The target is a DUF960 domain-containing protein.

Target sequence: MFNKTSNRYMTRSIAKEIHPEIAMRLWNLIDERKMEEDELDYLQVFELFIEDGKQLVLHRQEQPSYSKQWLIELKHTVPIPSTIWCIDDGQSQMMLFPTDY

Starting minibinder sequence: MKKKYLLFSWNKYMKRVKKLAKKLGISEKNIYELYIFALEENKDIIANAPDAEEFVISDEDLERSVKEFKKKLKKQ

The predicted pose of the binder on its target:
């Protein structure tokens, strides 16, 4: 799941609403998990919050259960509240909002 | 049923930017910032792309963005 060599795409909603700095950071979090040799679920969930002017990111998956928080200082945009998914369907990977599904 | 949404490949984008960075002498330490910069420069084009099988930034637009980034590095 989430092999870096597989095609990664985004929905139009993501392209319109999510700044590249945030989107790239989310893909990087997945890649860091993959390098740690932990099993990745087909669905990666990112809950984004604003904490003291910084981007708080809660990265989680269901199976195996995983949850970790990151407090990120953004340099090219402002923090936003959002929920974002990355899904691997076995052929490609997609970044999308839950409402895109 | 296929979802109707923009198909922008991150993999192709990053590979093309890396190739241009090497060609133009931009050090690998700047590659992450260059990825962000070039996407920002082309955000409106990407957001307004027609629904299609796959959208790519034109060679002209991408080269322009990478050259502009290089100019900004020299003004630091």
């Amino acid at each position: 799941m989430f092999n870096k060599t597989s095609n990664r795409y985004m929905t139009r909603s993501i392209a319109k609403e999510i700044h590249p700095e945030i989107a790239m950071r989310l893909w990087n979090l997945i890649d860091e998990r993959k390098m740690e040799e932990d099993e990745l679920d087909y669905l990666q969930v990112f809950e984004l919050f604003i904490e003291d002017g910084k981007q708080l990111v809660l990265h989680r998956q269901e199976q195996p259960s995983y949850s970790k928080q990151w407090l990120i200082e953004l340099k090219h945009t402002v923090p936003i509240p959002s929920t974002i998914w990355c899904i691997d369907d076995g052929q490609s990977q997609m970044m999308l909002f839950p409402t895109d599904y | 049923m296929k979802k109707k949404y923009l198909l922008f490949s991150w993999n192709k984008y990053m590979k093309r930017v890396k190739k241009l960075a090497k060609k133009l002498g931009i050090s690998e330490k700047n590659i992450y910032e260059l990825y962000i910069f070039a996407l920002e420069e082309n955000k409106d084009i990407i957001a307004n792309a027609p629904d299609a099988e796959e959208f790519v930034i034109s060679d002209e637009d991408l080269e322009r963005s990478v050259k502009e980034f290089k100019k900004k590095l020299k003004k630091q």

All structures and binding effects described here are computed predictions, not measurements.

The variant E33->D/L39->F gives a gain in predicted affinity and becomes the parent sequence. Both replacements lie in the binder's second helix. D33 keeps the hydrogen bond to target H76 and now also rests against it, while F39 retains leucine's contact with target P20 and reaches M10. The ring plausibly covers more nonpolar surface, but neither replacement can be credited alone.

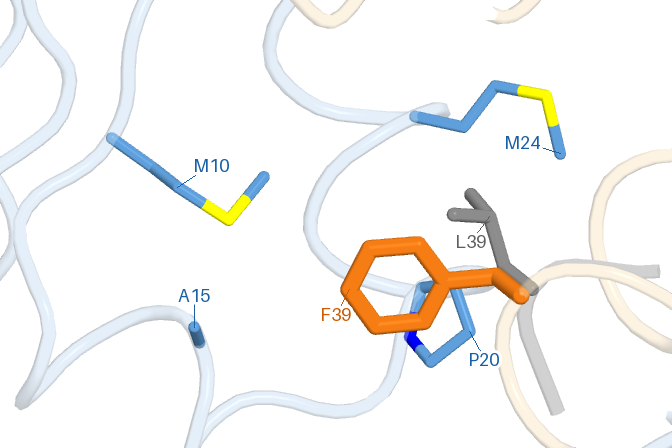
L39->F beside target M10, A15, P20 and M24, with the old side chain gray, the new one orange and target residues blue. Throughout, dashed lines are the polar contacts of just the one model drawn; a bond that most other predictions lack is treated as absent in the text.

Predicted affinity after S9->T stands about level with that of the parent sequence, which keeps serine. Either residue at this loop position lies against target Y9, so the added methyl group appears to find little new surface.

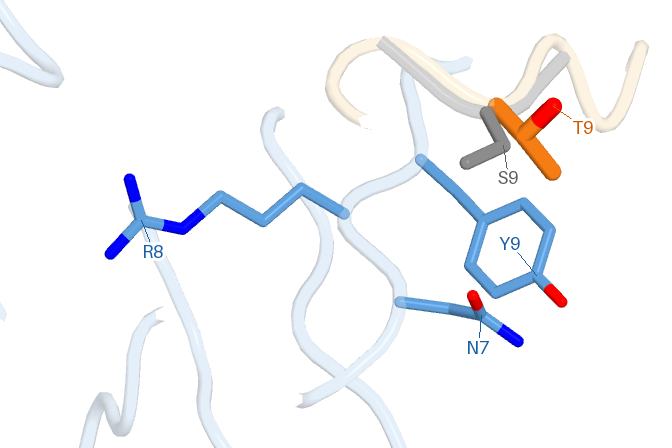
S9->T near target N7, R8 and Y9.

Predicted affinity for the F8->L/W10->R variant falls sharply. In the loop, L8 rests on target M10, which phenylalanine only grazed. In the first helix, R10 preserves the backbone hydrogen bond to target R8 but trades contact with M24 for W27 and brings a positive charge close to R8. Repulsion and loss of the indole are likely costs, although the leucine may contribute.

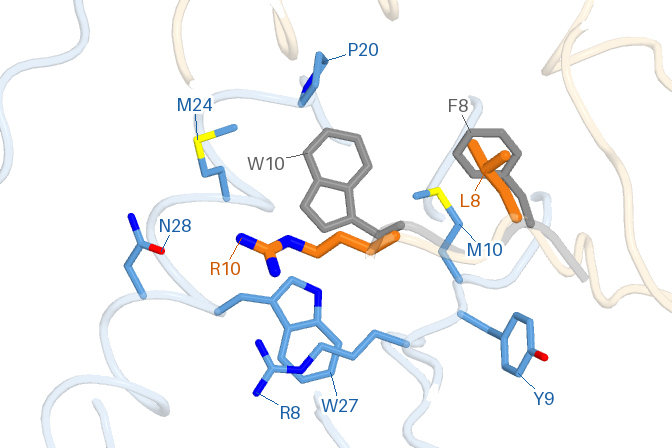
F8->L/W10->R with target R8, Y9, M10, M24 and W27.

With E54->K, modelled binding stays put, and glutamate is retained. Both side chains merely brush target Y9 from a binder loop, which may explain why reversing the charge matters so little.

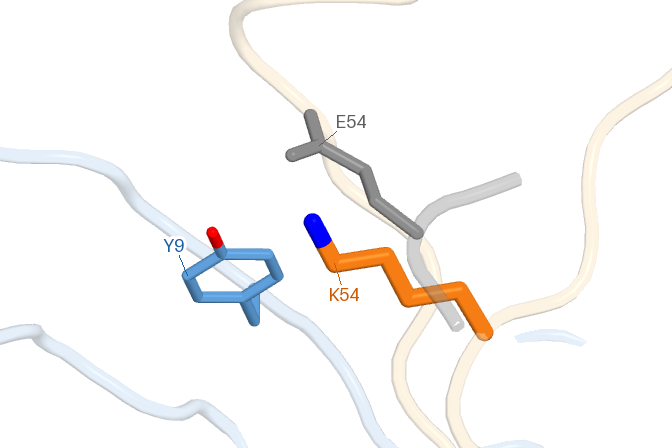
E54->K beside target Y9.

The variant Y35->F yields near parity in predicted affinity and is not carried forward. Both rings lean on target M24 from the second helix, suggesting that the hydroxyl is dispensable against this nonpolar partner.

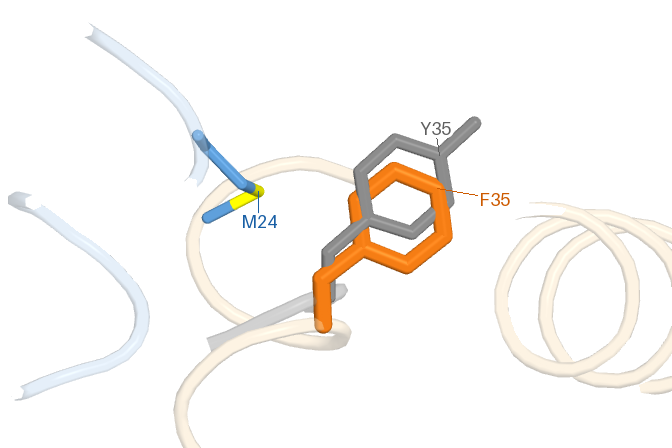
Y35->F beside target M24.

Computed affinity after Y32->T is roughly that of the parent sequence, so tyrosine stays. Its ring, also in the second helix, lies against target M24, whereas threonine scarcely reaches it. This contact seems to add little, perhaps because other binder residues already cover the methionine.

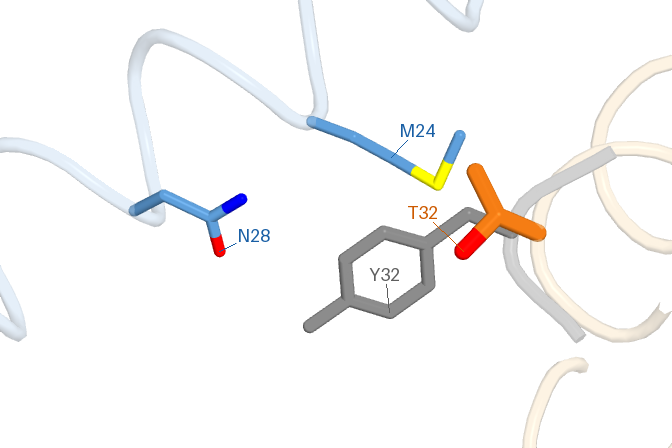
Y32->T near target M24 and N28.

Predicted affinity for the D51->Q variant stays about the same, and the parent sequence is unchanged. The loop aspartate forms a salt bridge with target R12, which neutral glutamine reduces to a glancing contact. The attraction in such a pair may do little more than repay the cost of removing water from its charges.

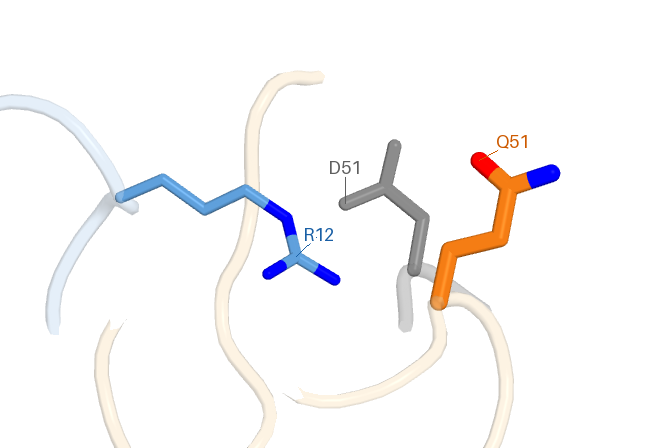
D51->Q beside target R12.

With W10->D/D51->Y, modelled binding drops steeply. D10 makes no lasting target contact, giving up tryptophan's backbone hydrogen bond to R8 and its packing against R8 and M24. Y51 loses the salt bridge to target R12. Since that loss is tolerated with glutamine, removal of W10 is the likelier cause, though a penalty from the bulky tyrosine cannot be excluded.

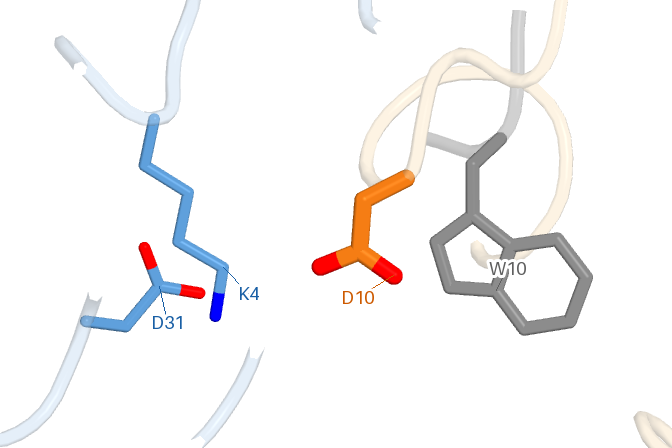
W10->D near target K4 and D31, with the old binder laid onto the new pose.

The variant F39->W brings a loss of predicted affinity. The larger ring keeps target M10 and P20 and adds A15. Nearby, binder E40 leaves target P20 and gains a hydrogen bond to H19, while binder K43 loses its packing against target K16. The indole may be large enough to unsettle its neighbours, even as it touches more of the target.

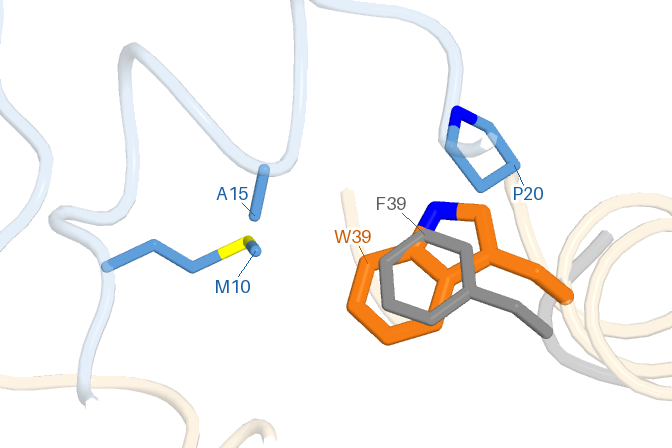
F39->W among target M10, A15 and P20.

Expected affinity after I36->K stands far below that of the parent sequence. From the second helix, isoleucine fits among target P20, E21, M24 and H76. Lysine loses H76 and keeps the others, but forms no salt bridge with E21. The likely penalty is an uncompensated charge in a site suited to a branched hydrocarbon.

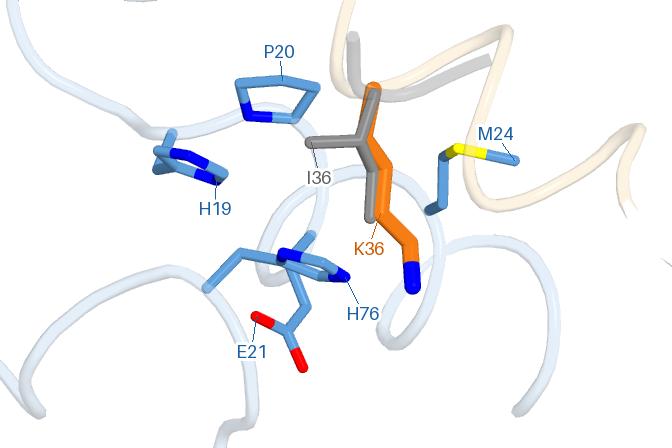
I36->K among target H19, P20, E21, M24 and H76.

Predicted affinity for the A47->L variant goes up, and L47 joins D33 and F39 in the parent sequence. This second-helix residue keeps its backbone hydrogen bond to target R12 and its contact with K16, and now extends to A15. Leucine probably fills nonpolar space that alanine leaves open. Wider adjustments may also count: binder K4 gains a backbone hydrogen bond with target R12, binder S9 settles against target N7, and binder N11 bonds to the backbone of target K4, although binder F39 loses target M10.

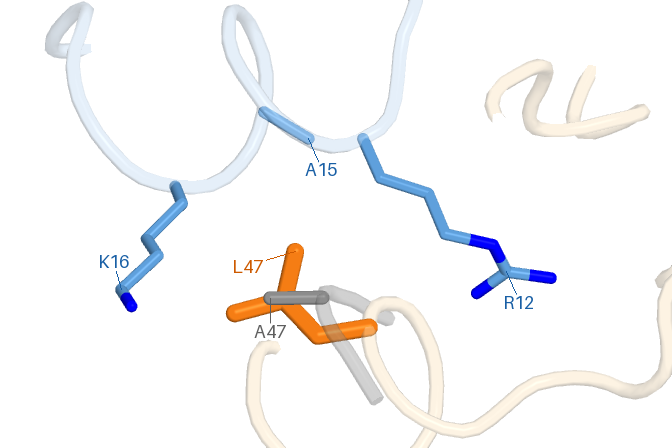
A47->L beside target R12, A15 and K16.

With L47->F/E54->P, computed binding goes down by a wide margin. F47 has the same target partners as leucine, and P54 only skims target Y9. Elsewhere, binder K4 loses its hydrogen bonds to target R12 and D100, while nearby loop residues gain contacts. An oversized ring or a proline-constrained loop could be responsible, and the two effects cannot be separated.

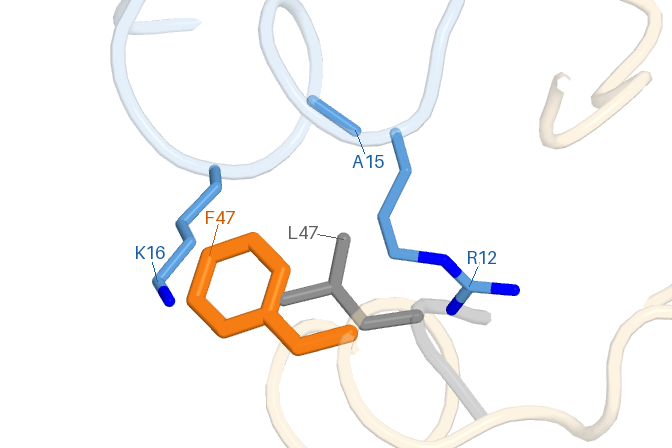
L47->F beside target R12, A15 and K16.

The variant F8->Y shows a loss in predicted affinity. Either ring makes only light contact around target R8 and Y9, so its own contacts offer little explanation. The cost may be indirect, since binder L6 loses its backbone hydrogen bond and packing with target M10, and binder K4 loses its bond to target D100.

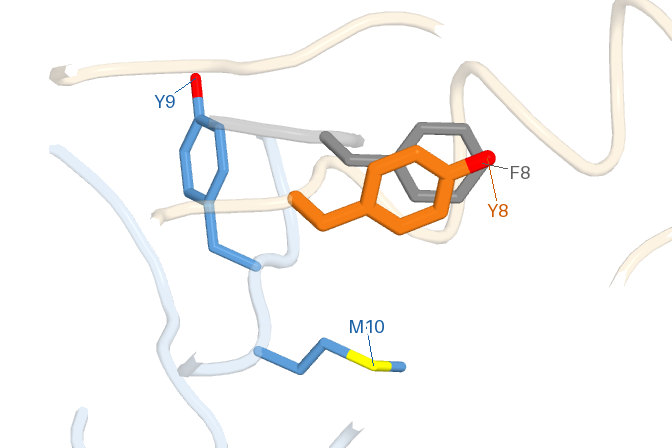
F8->Y near target Y9 and M10.

Modelled affinity after L6->K lies below that of the parent sequence. The loop leucine pairs its backbone with target M10 and nestles against M10 and R12. Lysine leaves M10 and bonds to the backbone of R12, while binder K4 loses its hold on target R12 and D100. Both the shifted pairing and the new positive charge beside R12 plausibly contribute.

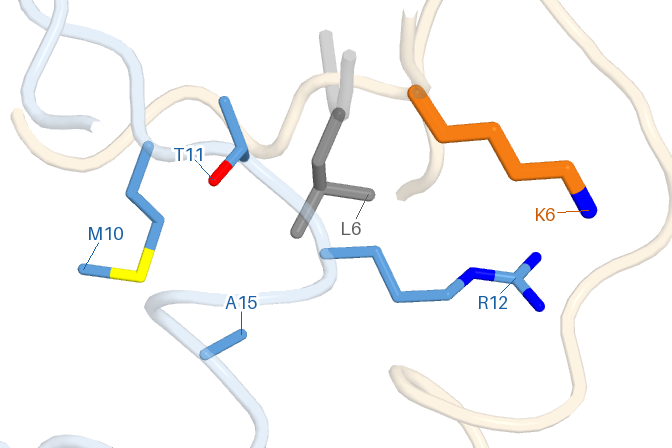
L6->K with target M10, T11, R12 and A15.

Predicted affinity for the L24->E variant is essentially unchanged, and leucine is kept. Neither residue at this first-helix position makes a persistent target contact, consistent with a site outside the interface.

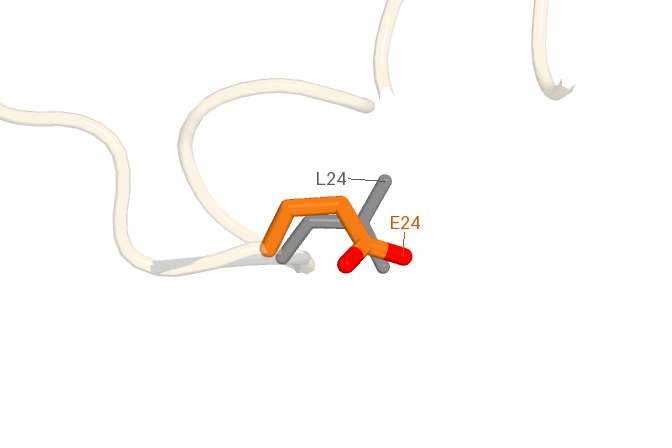
L24->E, with no target residue close enough to be drawn.

With E54->D, expected binding goes down. The shorter side chain gives up faint contacts with target N7 and Y9, while binder S9 loses its packing against N7 and binder K4 its backbone bond with target R12. Because lysine is tolerated here in an earlier parent sequence, reach may matter more than charge, though such light contacts make the inference tentative.

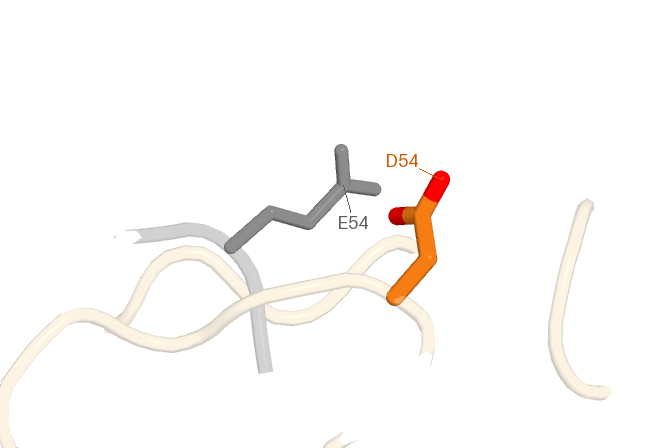
E54->D, with the old binder laid onto the new pose and no target residue close enough to be drawn.

The best design overall carries E33->D/L39->F/A47->L. Its predicted binding is far better than that of the starting design, and its interface is modelled with confidence.

Final sequence: MKKKYLLFSWNKYMKRVKKLAKKLGISEKNIYDLYIFAFEENKDIILNAPDAEEFVISDEDLERSVKEFKKKLKKQ

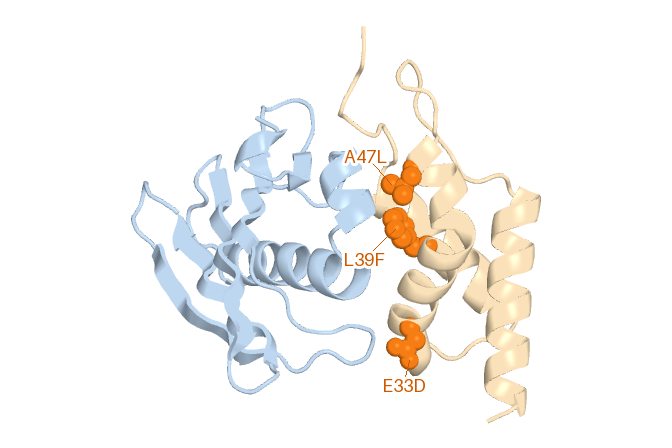
The whole final complex, with the target pale blue, the binder pale orange and the side chains that differ from the start as orange spheres.

Against this target, the predictions favor nonpolar side chains of fitted size along the binder's second helix. These are a branched hydrocarbon at 36, against target P20, E21, M24 and H76; leucine rather than alanine at 47, against target A15 and K16; and phenylalanine rather than tryptophan at 39, over target P20. The advantage of F39 over leucine is seen only together with D33, which in the final model hydrogen-bonds to target H76 and forms a salt bridge with K75.

Near the binder's N terminus, they favor preserving the backbone pairing of K4, L6 and W10 with target R12, M10 and R8, respectively. Leucine suits position 6, phenylalanine is preferred to tyrosine at 8, and tryptophan appears important at 10, although it is replaced only in double variants. Binder Y5, against target T11 and M94, and binder N11, bonded to the target backbone, belong to this interface but are untested.

The predictions argue against lysine at 6 or 36, aspartate at 54, the combination of F47 with P54, and probably a charge of either sign at 10. They are largely indifferent to the single replacements tried at binder positions 9, 24, 32, 35 and 51, even where an aromatic contact or a salt bridge is given up.